Mutating an Antibody Fv Against a Bacterial SpoVG Family Protein

The target was a bacterial SpoVG family protein.

Target sequence: MNIEITSFTPYQKNTTLQGFLAVRLTEPGLEIRDIALHQKDGNRWLQLPAKPYKKASGGKGWSYILNFYEKERFQQFQSVTLEALDAFQRKDKGNKNDTKVQPNLF

Starting Fv, with each chain numbered sequentially: VH: QVQLQQSGAELVRAGSSVKMSCKASGYTFTKYSMNWVKQRPGQGLEWIGYIYPGSGSTSYNEKFKGKTTLTVDRSSSTAYMQLRSLTSEDAAVYFCAREAKSKTKYNIIYFDSWGQGTTLTVSS VL: DIQMTQTTSSLSASLGDRVTISCRASQDIQWNLNWYQQKPDGTVKLLIYYTDDLHSGVPSRFSGSGSGTDYSLTISNLEHEDIATYFCQQTLPEPWTFGGGTKLEIK

Backbone model:
Amino acid sequence: MNIEITSFTPYQKNTTLQGFLAVRLTEPGLEIRDIALHQKDGNRWLQLPAKPYKKASGGKGWSYILNFYEKERFQQFQSVTLEALDAFQRKDKGNKNDTKVQPNLF
Amino acid sequence: QVQLQQSGAELVRAGSSVKMSCKASGYTFTKYSMNWVKQRPGQGLEWIGYIYPGSGSTSYNEKFKGKTTLTVDRSSSTAYMQLRSLTSEDAAVYFCAREAKSKTKYNIIYFDSWGQGTTLTVSS
Amino acid sequence: DIQMTQTTSSLSASLGDRVTISCRASQDIQWNLNWYQQKPDGTVKLLIYYTDDLHSGVPSRFSGSGSGTDYSLTISNLEHEDIATYFCQQTLPEPWTFGGGTKLEIK
Repeated sequence: MNIEITSFTPYQKNTTLQGFLAVRLTEPGLEIRDIALHQKDGNRWLQLPAKPYKKASGGKGWSYILNFYEKERFQQFQSVTLEALDAFQRKDKGNKNDTKVQPNLF
Repeated sequence: QVQLQQSGAELVRAGSSVKMSCKASGYTFTKYSMNWVKQRPGQGLEWIGYIYPGSGSTSYNEKFKGKTTLTVDRSSSTAYMQLRSLTSEDAAVYFCAREAKSKTKYNIIYFDSWGQGTTLTVSS
Repeated sequence: DIQMTQTTSSLSASLGDRVTISCRASQDIQWNLNWYQQKPDGTVKLLIYYTDDLHSGVPSRFSGSGSGTDYSLTISNLEHEDIATYFCQQTLPEPWTFGGGTKLEIK
């Protein structure tokens, strides 16, 4: 599974939510936006894009717009995406050389 | 060998407080979150919250926030749970449980070692 | 909060049987589902985590399956030591919640 990070938008409100990322799955030519990155005590996980709905009981729930239907593919997606995110963030920190690297804008 | 040894049974008056302990051995105490779980007689299990001994960071089930305080003593590898303003609803068996450390890039949460439980009885 | 439902509260089976215990979540929990065994003496052990990953030292006659909101624990070739109550647990959003338990008796 080949994944490219196209953006990471930070979000900070004293929650597990660290921000939102966008990825490209290069084989199908698909871009997924608004993937939530969560972190607690050094442990991370991803939430696929979801829409809110009101339950009949009056509470809020979430309906995932995108899902993997096989556990192993979701595990691979998370592992590959988080590894790619680490590399993406290292490039941002190293982007202070004498020539500016033009960011990927989409 | 991971072991979680909980303190003995408690009989405590309603309205007072109790503090129970969970002594960990066989692993690096500061690197694993300690969770607490309540079981009333004939009832299921309720997650109370956790404490991460490395930082002291806590998270509580909202149902228990006003009732419980989770602390640790790193030097003795011991986690504590204090219950205040005891009522008959607090009479239960309380477990400590170690949260496993994920080996993947993403977090998977499960409790891979459990204490034997501490029985709390509340008298009027 | 996610409600976890084990509709069968008590189950009776014979030695050597195969049984399946069901667990349903009120929302998609994306395989974040664990199974625990509580023996009659009250001790609790992890059996399966993340839907179908077998914990170290657990016999291979235990298996898990499921996705989305519907999950199950299967015990094949029942042994006397399998007399216990089995709990599912979701760990996707806090508060982490447990099913009500399924008590297994062997006749």

All structures and outcomes here were computed, so each verdict reflects a prediction and not an assay.

The first candidate carried heavy S59I, in CDR-H2, and its predicted binding matched that of the starting design. The serine had no steady contact with the target, and the isoleucine only grazed target N14. A hydrogen bond appeared between heavy S33 and target K40 without any overall gain, and the starting Fv remained the working design.

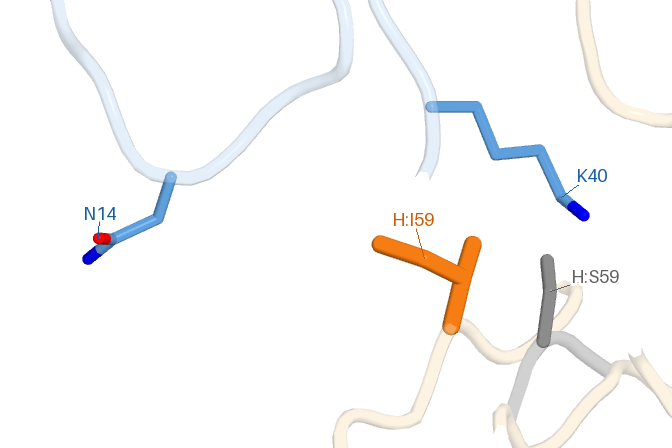
Heavy S59I with target N14 and K40, showing the old side chain in gray, the new one in orange and target residues in blue. Only one of the repeated predictions is pictured each time, with dashes for its possible hydrogen bonds; a bond that most other predictions lack is treated as absent in the text.

With light D28I introduced in CDR-L1, predicted binding held steady. The aspartate had rested against target Y64 and hydrogen-bonded to target N67, whereas the nonpolar isoleucine merely brushed both. Light Q30 also lost its bond to target N67, while heavy S33 gained one to target K40, perhaps in compensation. The mutation was not kept.

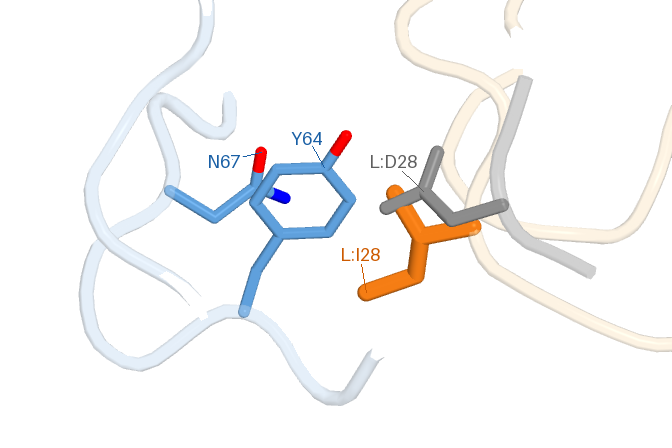
Light D28I with target Y64 and N67.

Benchmarked against the working design, light D28L ranked lower for predicted binding. The model could no longer place the Fv with confidence. Leucine cannot make the aspartate's hydrogen bond to target N67, but neither can isoleucine, so the different branching of the two side chains may have mattered. The aspartate stayed.

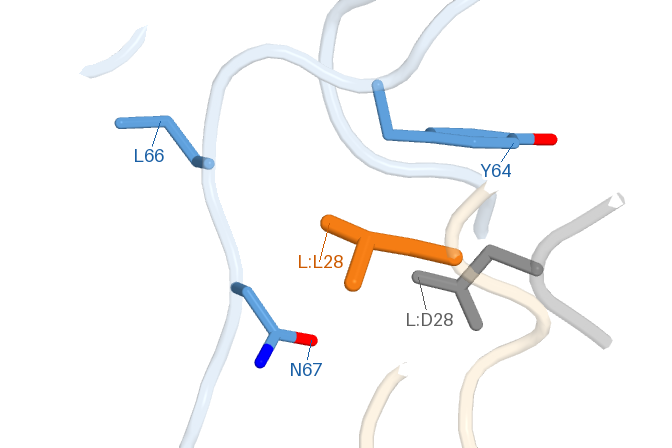
Light D28L with target Y64, L66 and N67.

Heavy K105R, in CDR-H3, left predicted binding essentially as it was. Like the lysine, the arginine lay against target L82 and E83. It added a salt bridge to target D86 but also came close to the positive target R44. Attraction and repulsion may have cancelled, and the mutation was set aside.

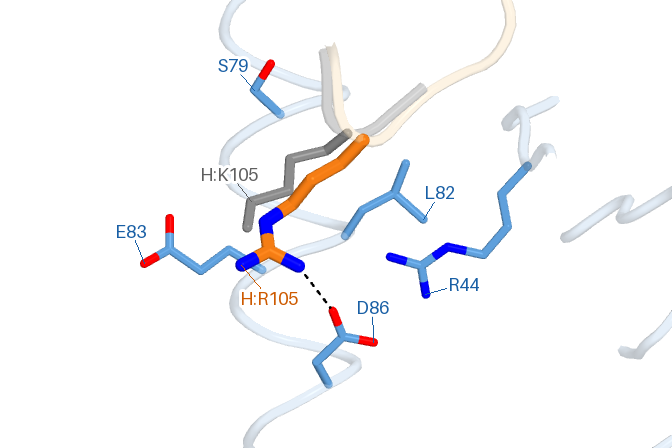
Heavy K105R with target R44, L82, E83 and D86.

Carrying heavy Y106F and light W31Y together, the Fv was predicted to bind more weakly than the working design. Heavy Y106, in CDR-H3, had hydrogen-bonded to target Q75 and lain along helical Q75, Q78 and S79. Light W31, in CDR-L1, had covered target Y69, E70, K71 and F74. One mutation removed a hydroxyl and the other shrank an aromatic surface, and no reliable pose remained. Either could have been responsible, and both were discarded.

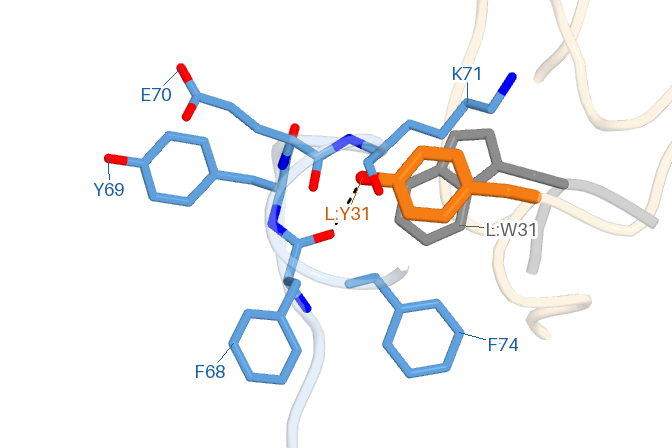
Light W31Y with target F68, Y69, E70, K71 and F74.

When heavy I108V was introduced in CDR-H3, predicted binding tightened. The isoleucine had no steady target contact, and the valine only skimmed target Q75, but the surrounding loop changed partners. Heavy K101 met target N43, and heavy K105 left target L82 and E83 for Q75, near the like charge of target K71. Heavy Y106 lost its hydrogen bond to target Q75. Removing one carbon may have let the loop settle differently, although these mixed changes did not clearly explain the gain. This candidate became the working design.

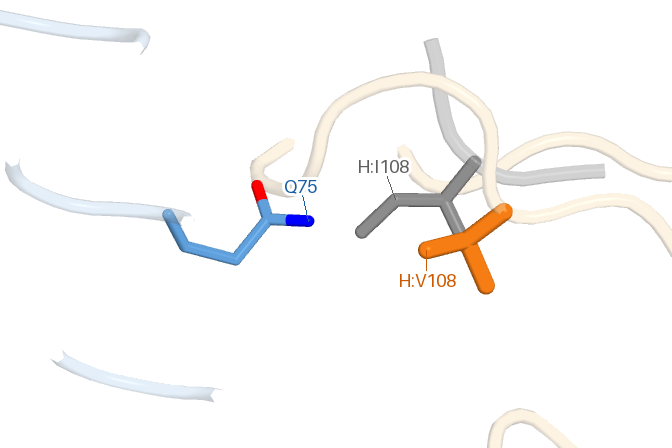
Heavy I108V with target Q75.

Against the new working design, light Q27Y ranked far lower for predicted binding. This CDR-L1 glutamine had lightly touched target Y53, K55, K60, G61 and W62, and with tyrosine the binding pose became uncertain. Such faint contacts did not account for so large a loss, though a rigid ring may have fitted poorly where a flexible amide could adapt. The glutamine was retained.

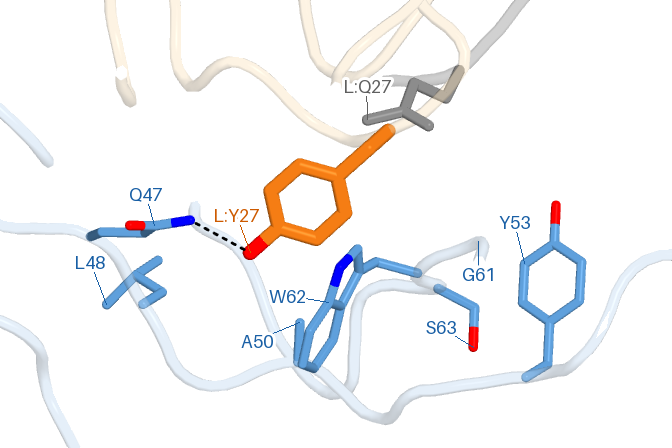
Light Q27Y with target residues including Y53, G61 and W62.

Combining heavy K101F with light Y50F sharply reduced predicted binding. Heavy K101, in CDR-H3, had leaned on target N43. Light Y50, in CDR-L2, had lain against target K71 and Q75, with a backbone hydrogen bond to the former and a further hydrogen bond to the latter. Both mutations stripped polar groups from beside polar partners, a plausible reason why no dependable complex emerged. Their effects could not be separated, and neither was kept.

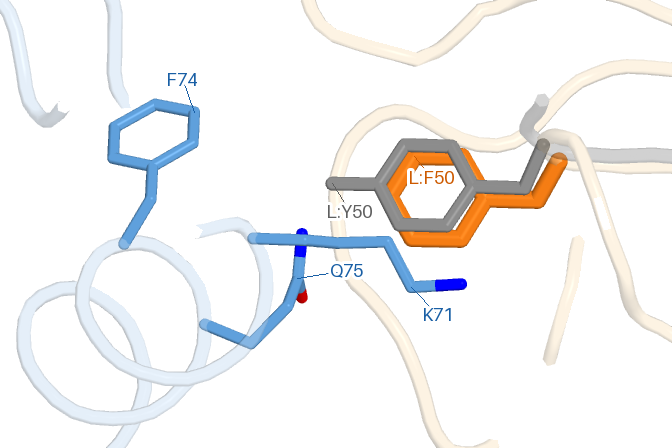
Light Y50F with target K71, F74 and Q75.

Carrying light D52Y, in CDR-L2, the Fv formed a far weaker predicted interaction than the working design did. The aspartate had made a salt bridge with target K71. Tyrosine removed that charge and added bulk, either of which might explain why the model failed to settle on a pose. The mutation was rejected.

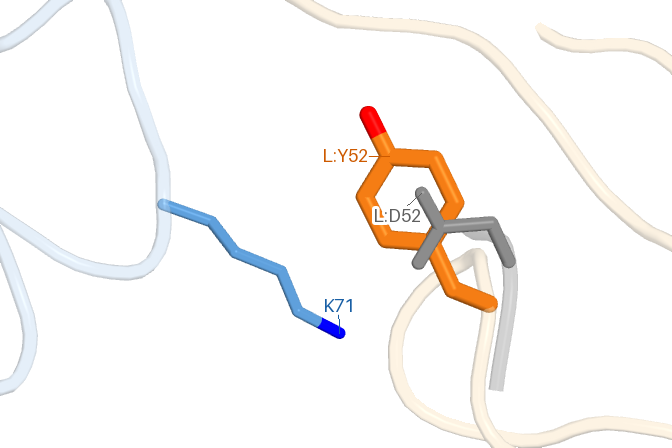
Light D52Y with target K71.

With heavy V108Q introduced, predicted binding became much looser. The valine's marginal contact with target Q75 gave way to a complex too uncertain to interpret. Since valine had outperformed both isoleucine and the longer, polar glutamine, this position probably needed a small nonpolar residue to support the loop. Valine stayed.

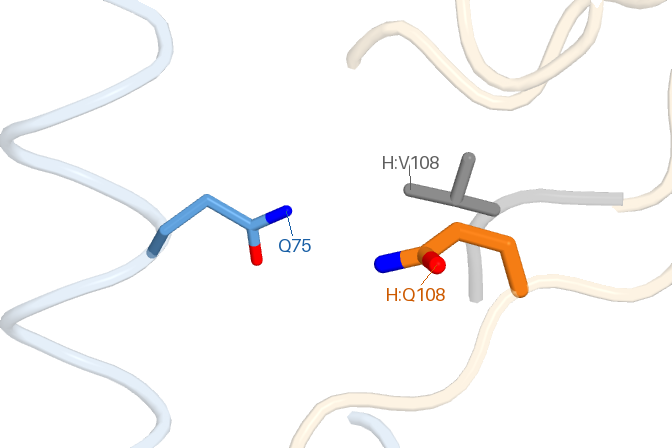
Heavy V108Q with target Q75.

Compared with the working design, light D52Q ranked lower for predicted binding. The neutral glutamine still lay against target K71 but could not replace the salt bridge. Both substitutions at this position had removed the negative charge and both had lost ground, suggesting that the charge mattered and that tyrosine's bulk carried an extra cost. The aspartate was again retained.

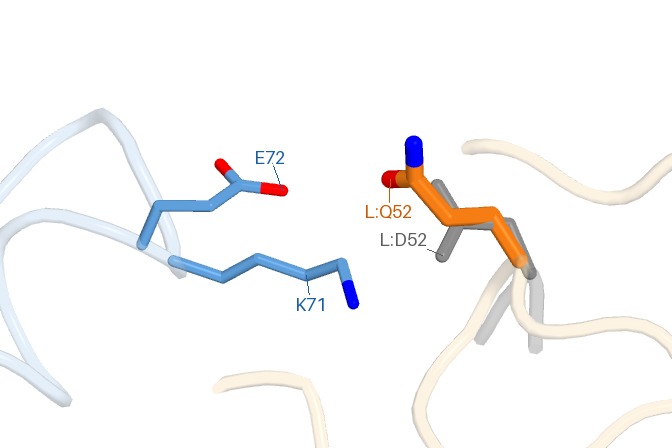
Light D52Q with target K71 and E72.

Together, heavy Y52N and heavy K105Y boosted predicted binding. In CDR-H2, the tyrosine had rested on target D41, which the smaller asparagine only brushed. In CDR-H3, the new tyrosine kept the lysine's contact with target Q75 without holding a positive charge near target K71. Relief of that repulsion was a reasonable explanation, but neither mutation was tested alone. Both entered the working design.

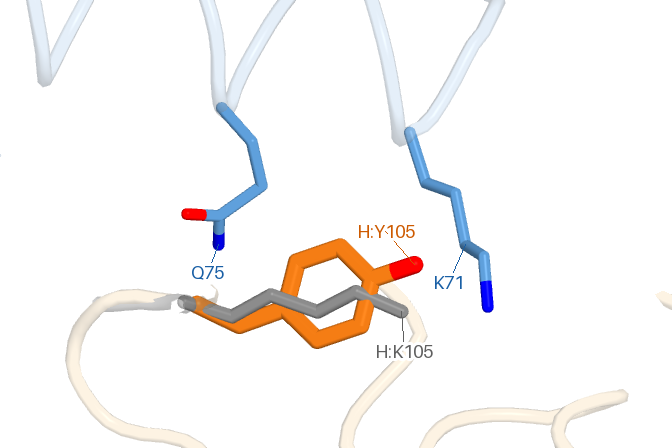
Heavy K105Y with target K71 and Q75.

Carrying light L92I, in CDR-L3, the Fv matched the working design in predicted binding. The leucine had only grazed target W62 and Y64, and the isoleucine made no steady contact, while light Q30 gained one with target F74. This peripheral position appeared to contribute little, and leucine was left in place.

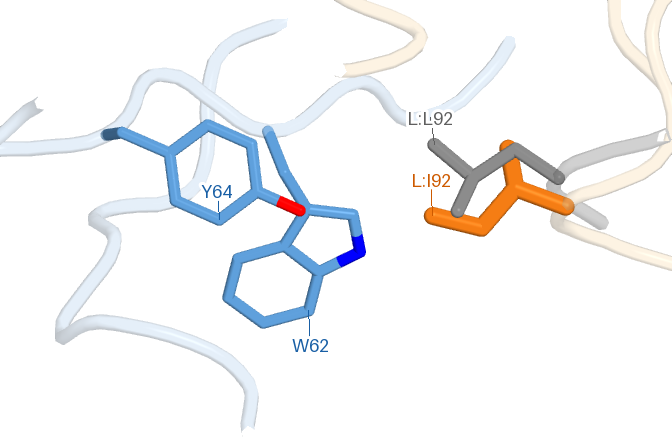
Light L92I with target W62 and Y64.

Introducing heavy K101R gave tighter predicted binding. By then the lysine was touching target N43 and hydrogen-bonding to the backbone of target D41, and the arginine kept only the N43 contact. Its broad, flat guanidinium group may have suited the asparagine's amide, but the contacts alone did not explain the improvement. The mutation joined the working design.

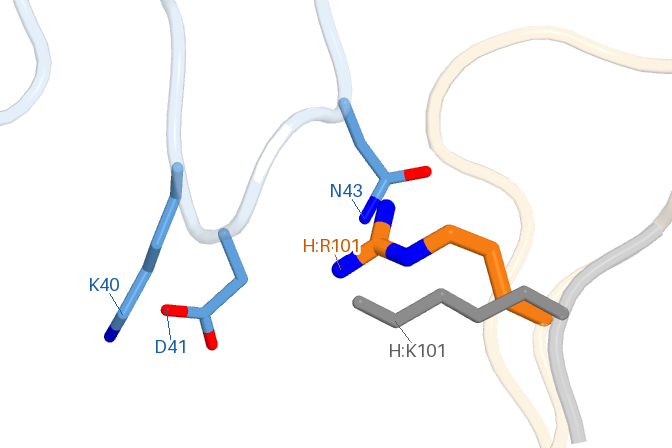
Heavy K101R with target K40, D41 and N43.

Set beside the working design, light D53S ranked about equally for predicted binding. This second CDR-L2 aspartate had also formed a salt bridge with target K71, which the serine scarcely reached. Heavy Y105 meanwhile gained a contact with target E72. The bridge seemed dispensable, perhaps because light D52 still supplied a negative charge, but with no gain the mutation was not adopted.

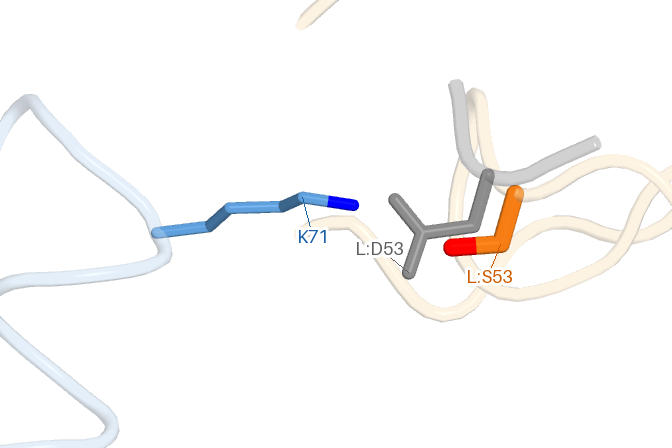
Light D53S with target K71.

Light W31F reduced predicted binding. The tryptophan had spanned target F68, Y69, E70, K71 and F74, where a loop runs into a helix. Phenylalanine kept the middle of this patch but lost target F68 and F74, and light Q30 lost a hydrogen bond to target Y64. The larger ring system was probably needed to cover the site, a reading also consistent with the earlier pair containing light W31Y. Tryptophan stayed.

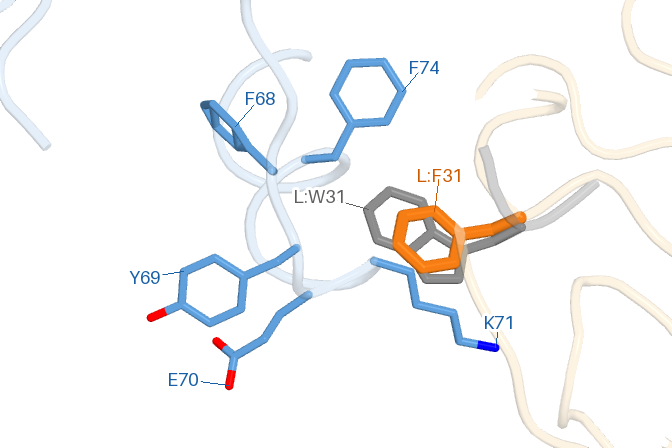
Light W31F with target F68, Y69, E70, K71 and F74.

Carrying light D53W, the Fv was predicted to bind more weakly than the working design. The salt bridge to target K71 was reduced to a glancing contact. Serine had given up the same bridge without penalty, so tryptophan's size or hydrophobicity was the likelier cause. The mutation was dropped.

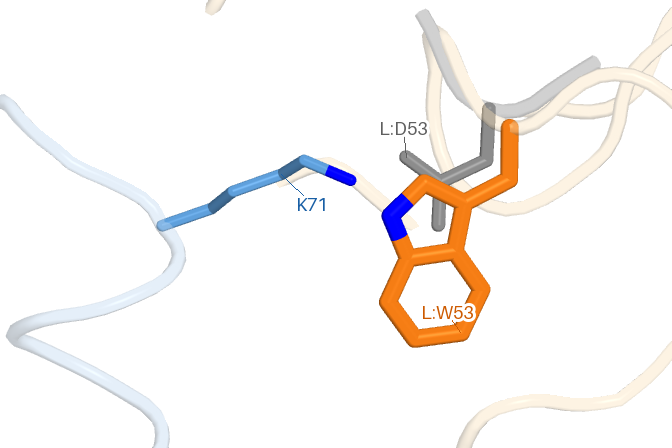
Light D53W with target K71.

With heavy S57L and heavy S102H introduced together, predicted binding loosened. Neither serine, in CDR-H2 and CDR-H3 respectively, had held a steady target contact. The leucine just reached target D41, a poor partner for a hydrocarbon side chain, and the histidine found no lasting partner. These contacts did not reveal which mutation caused the loss, and neither was kept.

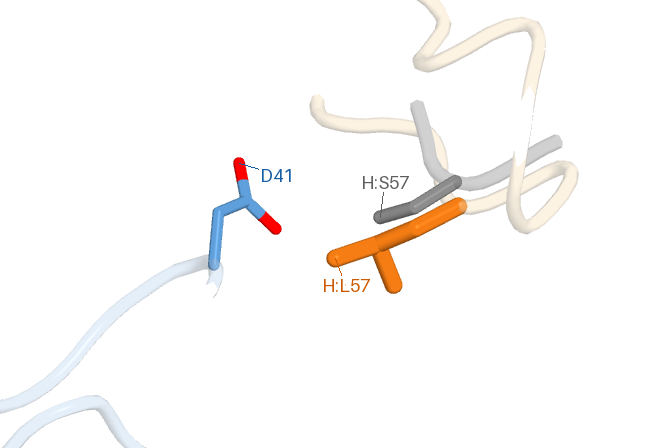
Heavy S57L with target D41.

The best design overall therefore carried heavy Y52N, K101R, K105Y and I108V, with the light chain unchanged. It was predicted to bind far better than the starting Fv, through a confidently modelled interface.

Final Fv: VH: QVQLQQSGAELVRAGSSVKMSCKASGYTFTKYSMNWVKQRPGQGLEWIGYINPGSGSTSYNEKFKGKTTLTVDRSSSTAYMQLRSLTSEDAAVYFCAREARSKTYYNVIYFDSWGQGTTLTVSS VL: DIQMTQTTSSLSASLGDRVTISCRASQDIQWNLNWYQQKPDGTVKLLIYYTDDLHSGVPSRFSGSGSGTDYSLTISNLEHEDIATYFCQQTLPEPWTFGGGTKLEIK

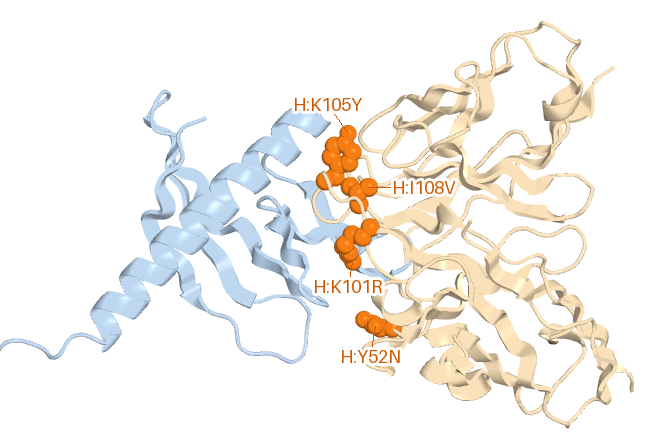
The final complex, with the target in pale blue, the Fv in pale orange and the side chains that differ from the start as orange spheres.

On this target, the predictions favored a light chain gathered around target K71, with a large aromatic at light 31 covering target F68 through K71 and F74, and a negative charge at light 52. Light Y50 bonded to target K71 and Q75, while light D28 and Q30 engaged target Y64 and N67. Light 53 accepted either aspartate or a small serine.

In the heavy chain, the predictions favored a small nonpolar residue at 108 and arginine at 101, against target N43. Heavy Y106 lay along the target helix from Q75 to L82, and heavy N107 met target W45. Tyrosine at heavy 105, on target Q75, and asparagine at heavy 52, finally hydrogen-bonded to target D41, were favored as a pair. Target K40 was held by heavy Y50 and a salt bridge from light E94.

The predictions argued against shrinking light W31, neutralizing light D52, placing leucine at light 28 or glutamine at heavy 108, and putting bulky aromatics at light 27, 52 or 53. They favored conserving the light chain's aromatic and charged contacts while refining the fit of the heavy-chain loops.